# Minibinder design review: a Rhizobium ParD antitoxin

The target is a type II toxin-antitoxin system ParD family antitoxin from an unclassified Rhizobium.

Target sequence: MKVSIEKQWEDFVEKLVARGRYRSPEEVVTTGLSLVAQREARLKKLRDIIDASIATGGDVSDDELGAALAARIAGLKTQR

Starting binder sequence: SRERLIRAIELVKKAFSSAKLSPKRRSLIRRLILFFLDNPDDVSDEDWLALAVFIANASSSESSSSSSESESEEARRGFLKAYEEVEAQQ

In silico complex, binder last:
Amino acid sequence: MKVSIEKQWEDFVEKLVARGRYRSPEEVVTTGLSLVAQREARLKKLRDIIDASIATGGDVSDDELGAALAARIAGLKTQR
Amino acid sequence: SRERLIRAIELVKKAFSSAKLSPKRRSLIRRLILFFLDNPDDVSDEDWLALAVFIANASSSESSSSSSESESEEARRGFLKAYEEVEAQQ
């Protein structure tokens, strides 16, 4: 697949390479694609978490939740 | 790291305890926190940080602009914003 990009992005990529931040336009594009992939993976994870939370359906009081959070924190501090 | 995870969970605890949330939002956020607590292998310190930002954003927003939206759609949009804010702080 071939894509063309707007001139503003061509100028941006050229500026980044000229500054020495990136070795080549290809490096800029590859880095950008990696960031897009991370974002899409995060969006999928978010959808899965929300759907699972609704499906689980449980709830507790504010006090019970606060105690659960405090217990997790305390456990993490002492388990090593 | 374990220290980053501890701090992220502490931030969630503080944000929730100080939050001014409608009963509907408060219930949704409690369920999300419970899911995170029940599934430690599925969530990272960055996920906990995003949850803390989400809670803070939900409590600071007193607008009525989201009244007709489903709970899951509202939560998804708020969480996406929270992740973007966490990324910006890198």
């Amino acid at each position: 697949m071939k894509v063309s990009i707007e001139k503003q992005w061509e100028d941006f990529v050229e500026k980044l390479v000229a500054r020495g931040r990136y070795r080549s336009p290809e490096e800029v594009v590859t880095t950008g694609l990696s960031l897009v992939a991370q974002r899409e993976a995060r969006l999928k994870k978010l959808r899965d978490i929300i759907d699972a939370s609704i499906a689980t359906g449980g709830d507790v009081s504010d006090d019970e939740l606060g105690a659960a959070l405090a217990a997790r924190i305390a456990g993490l501090k002492t388990q090593r | 790291s374990r220290e980053r995870l501890i701090r992220a969970i502490e931030l969630v605890k503080k944000a929730f305890s100080s939050a001014k949330l409608s009963p509907k939002r408060r219930s949704l956020i409690r369920r999300l926190i419970l899911f995170f607590l029940d599934n430690p292998d599925d969530v990272s310190d960055e996920d906990w940080l995003a949850l803390a930002v989400f809670i803070a954003n939900a409590s600071s927003s007193e607008s009525s602009s989201s009244s007709s939206e489903s709970e899951s759609e509202e939560a998804r949009r708020g969480f996406l914003k929270a992740y973007e804010e966490v990324e910006a702080q890198q």

All structures and binding effects here are computed predictions, not laboratory measurements.

## 1. Asp47→Met

The predicted consequence of Asp47→Met is stronger binding than the starting design. In the binder's third helix, Asp47 forms a salt bridge with target Lys45. Methionine gives that up and lies against target Leu46 and Ile49, which suggests that covering these hydrophobic side chains is worth more than the charge pair. This design becomes the reference, on which further swaps are made.

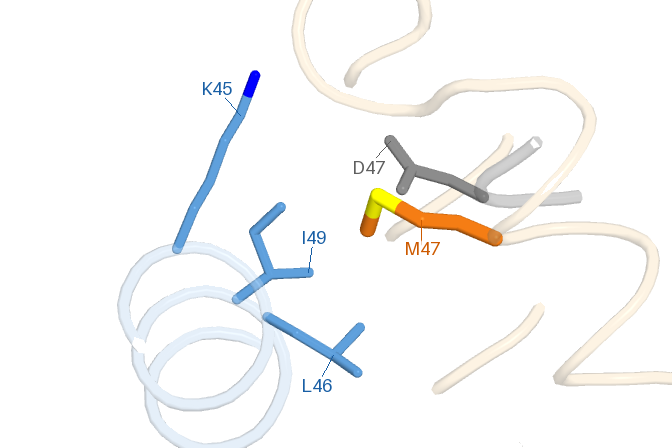
Asp47→Met, with the old side chain in gray, the new one in orange, and target Lys45, Leu46 and Ile49 in blue. In every panel, a dashed line is a polar contact in that particular model; some don't hold up in repeat predictions, and the text doesn't count them.

## 2. Phe79→His

The binder with Phe79→His is predicted to outbind the reference. Both rings, on the binder's fourth helix, touch target Leu46 and Ile50, so the direct contacts do not explain the gain. The smaller ring may let neighbors settle: binder Phe36 now reaches target Ile49, Met47 reaches target Lys45, and Arg30 rests on target Val60. His79 joins the reference.

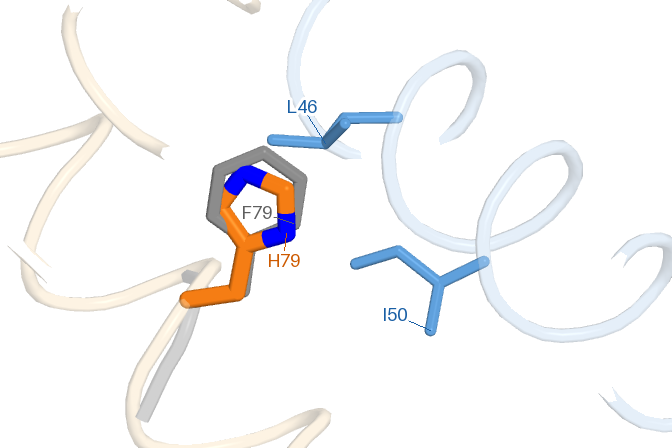
Phe79→His beside target Leu46 and Ile50.

## 3. Phe35→Tyr

Computed affinity following Phe35→Tyr turns out much lower. From the binder's second helix, Phe35 spans target Ile49, Ala52, Ser53 and Thr56, whereas tyrosine keeps only Ile49. Binder Met47 also leaves target Ile49, and binder Ser72 leaves target Ile54. The site seems too snug to take an added hydroxyl, and Phe35 stays.

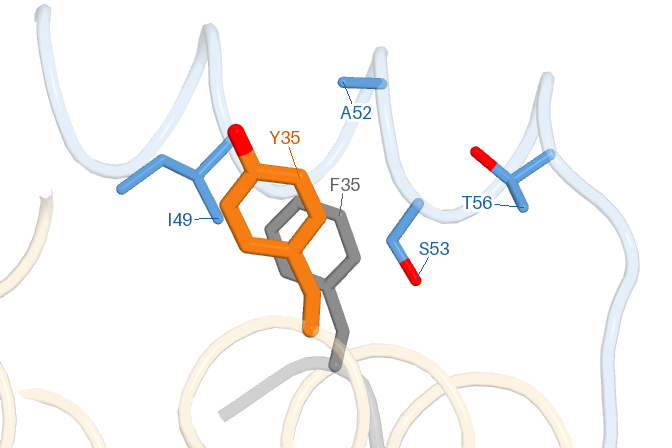
Phe35→Tyr with target Ile49, Ala52, Ser53 and Thr56.

## 4. Arg31→Lys, Asn57→Arg and Glu73→Arg

The prediction for Arg31→Lys, Asn57→Arg and Glu73→Arg together is strongly affinity-reducing. Binder Arg31, in the second helix, hydrogen-bonds to the backbone of target Ile54 and Gly58, where a helix gives way to a loop. Lysine still lies along that loop but makes neither bond. Binder positions 57 and 73 have no lasting target contact before or after, so Lys31 is the likeliest cause, though this trial cannot isolate it. None is kept.

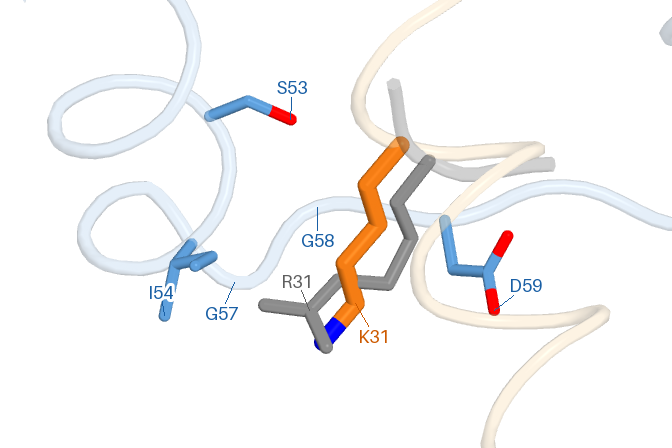
Arg31→Lys near target Ile54, Gly57, Gly58 and Asp59.

## 5. Arg30→Lys, Leu37→Lys and Glu87→Val

If the binder takes on Arg30→Lys, Leu37→Lys and Glu87→Val, its engagement with the target is expected to be impaired. In the second helix, Lys30 preserves the salt bridges to target Asp59 and Asp62. Lys37 retains target Ala68 but loses leucine's contacts with Leu69 and Arg72, including a backbone hydrogen bond. In the fourth helix, Val87 cannot pair with target Arg42. A charge beside hydrophobic Leu69 is a plausible cost, but the effects are inseparable, and all three swaps are dropped.

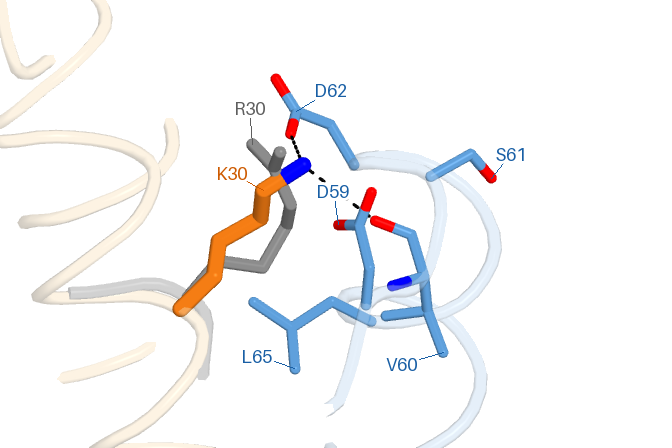
Arg30→Lys with target Asp59, Val60, Asp62 and Leu65.

## 6. Leu32→Ala

In the computational screen, Leu32→Ala is predicted to weaken binding sharply. Binder Leu32, in the second helix, sits against target Ile50, which alanine only grazes. Binder Leu28 picks up target Ile50 and Ile54, but His79 loses target Leu46 and Met47 loses target Ile49. Removing this hydrophobic bulk probably unsettles the surrounding packing. Leu32 stays.

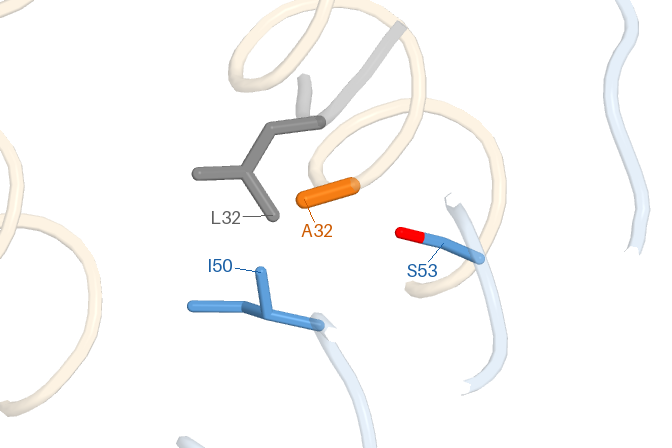
Leu32→Ala beside target Ile50 and Ser53.

## 7. Ile6→Asp, Phe35→Val and Tyr83→Asn

The modelled consequence of Ile6→Asp, Phe35→Val and Tyr83→Asn is greatly weakened binding. Asp6, in the binder's first helix, still touches target Leu76 and Lys77 but puts a charge beside the leucine. Val35 meets target Ile49 and Ile50 while losing Ala52, Ser53 and Thr56. Asn83, in the fourth helix, gives up tyrosine's hold on target Arg42, Leu43 and Leu46. Each swap removes nonpolar surface, so any could contribute. The reference is unchanged.

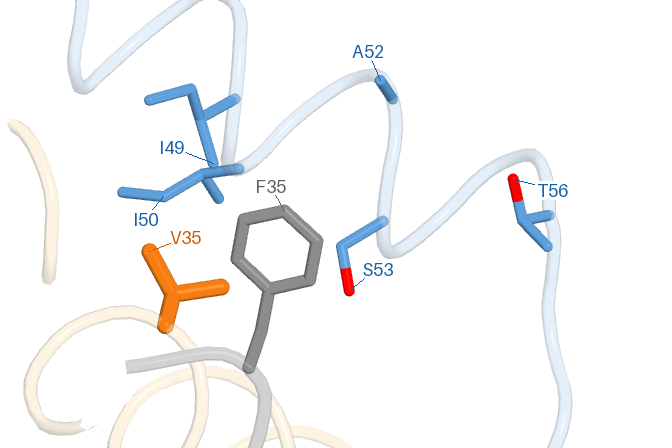
Phe35→Val with target Ile49, Ile50, Ala52, Ser53 and Thr56.

## 8. Ser27→Lys

The binder with Ser27→Lys roughly matches the reference in predicted binding. Ser27, in the second helix, hydrogen-bonds to target Asp59, while lysine rests against it without forming a salt bridge. The serine's bond appears dispensable, perhaps because binder Arg30 already pairs with that aspartate. The swap is not adopted.

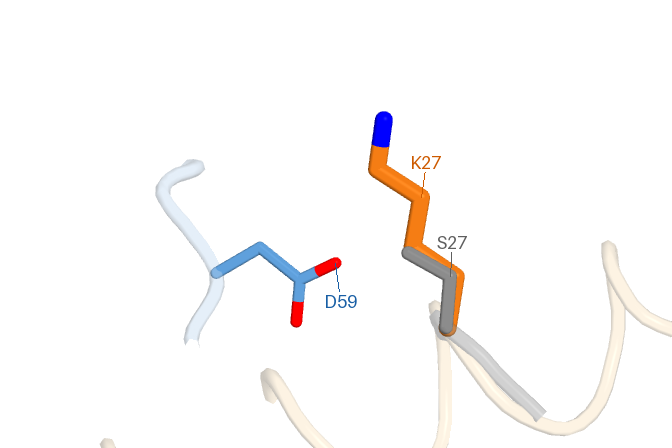
Ser27→Lys beside target Asp59.

## 9. Leu34→Arg

Predicted affinity following Leu34→Arg is essentially unchanged. In the reference, this second-helix leucine only brushes target Val60 and Leu65. Arginine does likewise and also skims target Ala68. With so little contact, the position probably has room for a long, charged side chain. Leu34 remains.

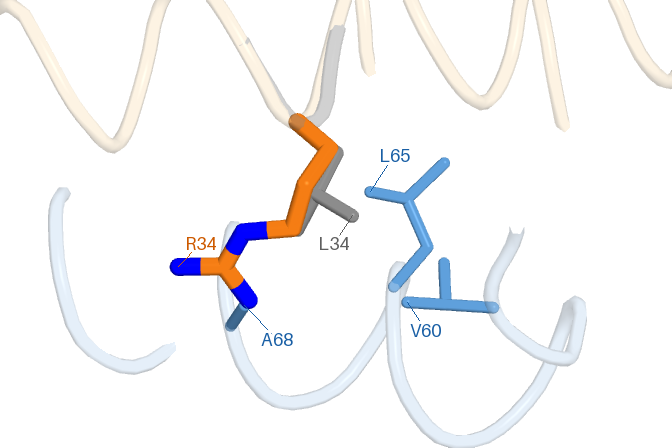
Leu34→Arg near target Val60, Leu65 and Ala68.

## 10. Arg31→Lys

On its own, Arg31→Lys is computed to be strongly affinity-reducing. The hydrogen bonds to the backbone of target Ile54 and Gly58 give way to a backbone bond with target Ser53, and binder Ser72 again loses target Ile54. Since the charge is conserved, arginine's reach and broad, hydrogen-bonding guanidinium group seem to be what matters. This swap alone could account for the loss in trial 4. Arg31 stays.

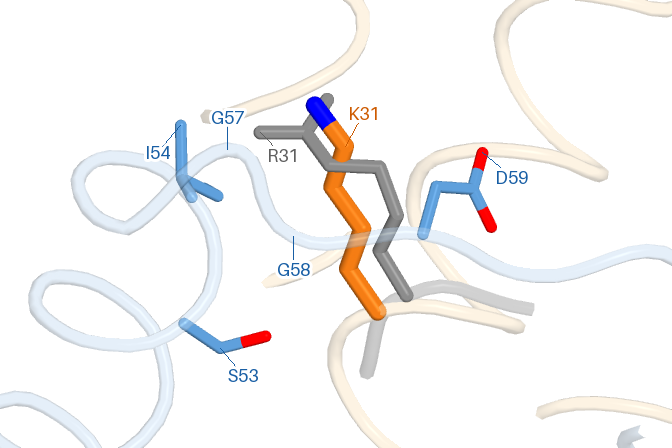
Arg31→Lys with target Ser53, Ile54, Gly57, Gly58 and Asp59.

## 11. Phe35→Glu, Arg76→Glu and Leu80→Asp

If the binder takes on Phe35→Glu, Arg76→Glu and Leu80→Asp, its modelled engagement is severely impaired. Glu35 keeps only target Ile49 and Ser53. In the fourth helix, Glu76 loses arginine's contact with target Ile50 and its salt bridge to Asp51, while Asp80 loses target Leu46 and Arg47. Acids likely suit this largely hydrophobic face poorly, and Glu76 may also be repelled by target Asp51. No one swap can be singled out, and none is retained.

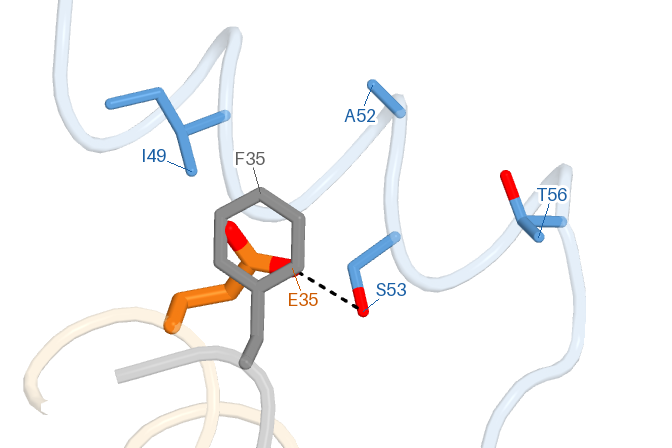
Phe35→Glu with target Ile49, Ala52, Ser53 and Thr56.

## 12. Ile6→Leu, Phe16→Met and Met47→Asp

The screen predicts that Ile6→Leu, Phe16→Met and Met47→Asp together weaken binding substantially. In the first helix, Leu6 adds target Ile73 to its contacts, but Met16 loses target Leu65 and hardly reaches Asp62. Asp47 again pairs with target Lys45 at the expense of Leu46 and Ile49. Undoing the gain of trial 1 probably explains part of the drop, and losing the Phe16 ring may add to it. The reference stands.

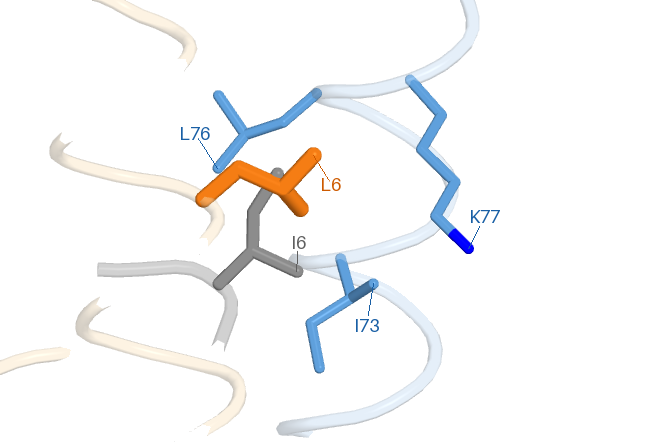
Ile6→Leu beside target Ile73, Leu76 and Lys77.

## 13. Phe35→Pro

The expected consequence of Phe35→Pro is weakened binding. Proline touches target Ile49 and Ser53 but not Ala52 or Thr56. It may also distort the second helix, since binder Ile33 loses target Leu69 and binder Leu37 loses its backbone bond to target Arg72. The contacts do not fully explain why proline costs less than tyrosine. Phe35 is retained.

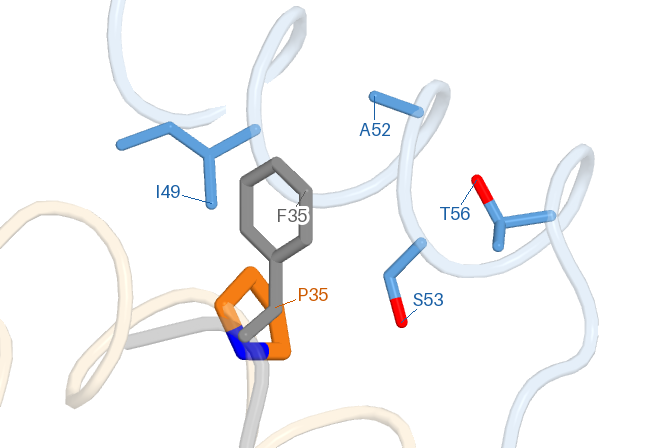
Phe35→Pro with target Ile49, Ala52, Ser53 and Thr56.

## 14. Ile9→Val

The binder with Ile9→Val is predicted to bind about as well as the reference. Either side chain reaches from the first helix to target Ile73, and no other contact changes. A slightly smaller branched residue apparently suffices here. With no gain, Ile9 stays.

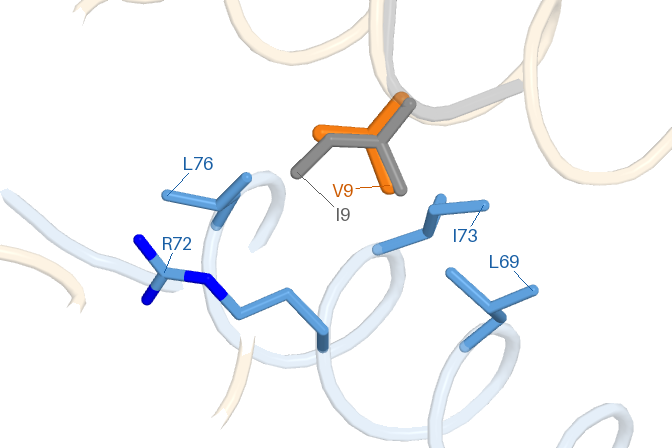
Ile9→Val near target Leu69, Arg72, Ile73 and Leu76.

## 15. Arg4→Lys, Arg31→Lys and Phe35→Tyr

Modelled affinity following Arg4→Lys, Arg31→Lys and Phe35→Tyr turns out far lower. Binder position 4, in the first helix, holds no stable target contact with either residue. Lys31 bonds to the backbone of target Thr56 instead of Ile54 and Gly58, and Tyr35 again touches only target Ile49. These two swaps are each costly alone, and they show no sign of compensating for one another. The set is discarded.

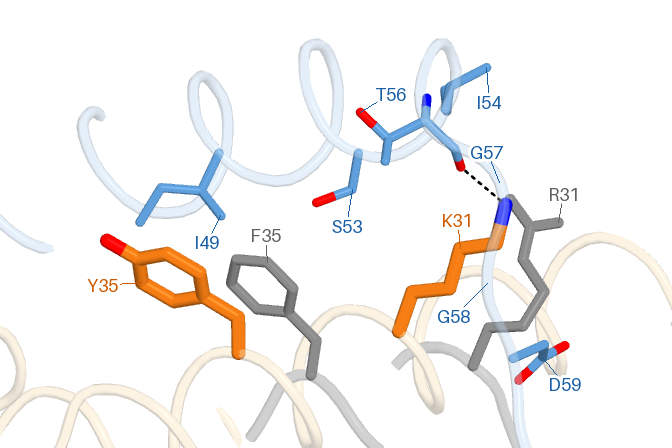
Arg31→Lys and Phe35→Tyr with target Ile49, Ser53, Ile54, Thr56, Gly58 and Asp59.

## 16. Lys13→Arg

The computed verdict on Lys13→Arg is affinity-neutral. Binder Lys13, in the first helix, lies across target Leu69 and Ala70, and arginine keeps only Leu69. Neither forms a salt bridge with the target, so the nonpolar stem that both share probably does the work. Lys13 remains.

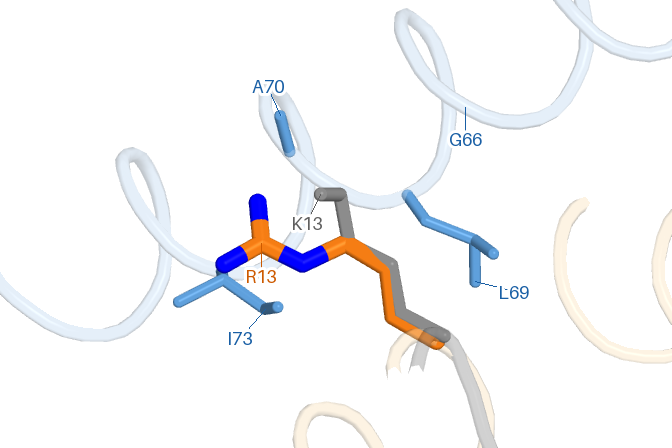
Lys13→Arg near target Gly66, Leu69, Ala70 and Ile73.

## 17. Leu32→Val, Arg76→Tyr and Glu87→Asp

With Leu32→Val, Arg76→Tyr and Glu87→Asp, the binder's engagement is predicted to be impaired. Val32 still meets target Ile50, unlike the near miss with alanine. Tyr76 loses target Ile50 and Asp51, and the shorter Asp87 no longer pairs with target Arg42. Binder Phe35 also slips off target Ala52 and Ser53. The lost salt bridges and shifted packing may both count, but the trial cannot separate them. None is carried forward.

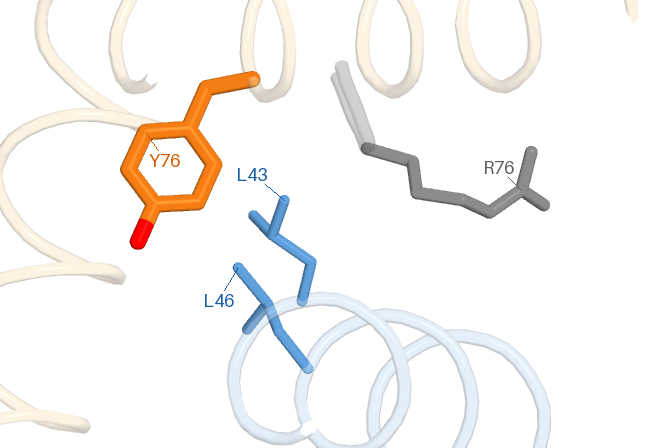
Arg76→Tyr, with the old binder laid onto the new pose and target Leu43 and Leu46 drawn.

## 18. His79→Met, Glu84→Arg and Glu87→Leu

In the computational screen, His79→Met, Glu84→Arg and Glu87→Leu together are predicted to strengthen binding. All lie in the binder's fourth helix. Met79 keeps target Leu46 and Ile50. Arg84 stays against target Leu43 but gives up the salt bridge to Arg39, and Leu87 gives up the one to target Arg42. Meanwhile, binder Glu46 pairs with that Arg42, and binder Leu80 gains target Leu43. Better hydrophobic packing and the substitute charge pair may outweigh the losses, though no single swap can be credited. All three enter the reference.

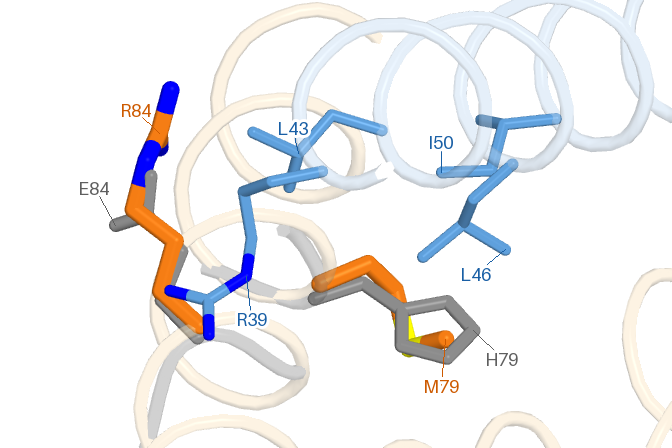
His79→Met and Glu84→Arg with target Arg39, Leu43, Leu46 and Ile50.

## The final design

The design from trial 18 is the best overall and is predicted to bind far better than the start, with a confidently modelled interface. It carries Asp47→Met, Phe79→Met (by way of histidine), Glu84→Arg and Glu87→Leu.

Final binder sequence: SRERLIRAIELVKKAFSSAKLSPKRRSLIRRLILFFLDNPDDVSDEMWLALAVFIANASSSESSSSSSESESEEARRGMLKAYREVLAQQ

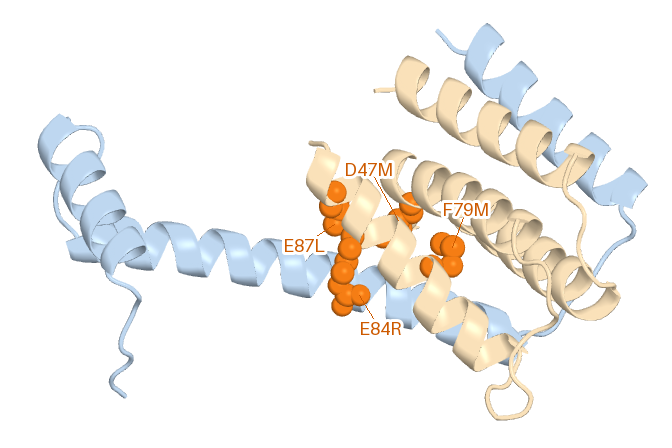
The final complex, with the target in pale blue, the binder in pale orange, and side chains that differ from the start as orange spheres.

## What this target wants from a binder

The predictions favor close hydrophobic coverage of the target helix bearing Leu43, Leu46, Ile49 and Ile50. Single swaps support phenylalanine at binder position 35, leucine over alanine at 32, and methionine over aspartate at 47. Histidine beats phenylalanine at 79, and the best design has methionine there. Binder Leu80 and Tyr83 complete this surface, though they are tested only in groups.

At the target's loop, the predictions favor arginine at binder position 31, even though its hydrogen bonds to Ile54 and Gly58 are absent from the final model. Binder Arg30 supplies positive charge for target Asp59 and Asp62, and Arg76 does so for target Asp51. Further along, binder Phe16 and Leu37 cover target Leu65 and Leu69, and on the evidence of grouped swaps they are worth keeping.

Binder positions 9, 13, 27 and 34 each tolerate the one alternative tried, and the best design does without the glutamates at 84 and 87. The changes to avoid, as modelled, are replacing Phe35 (even with tyrosine), putting lysine at 31, shrinking Leu32 to alanine, and placing acids against the target's hydrophobic face.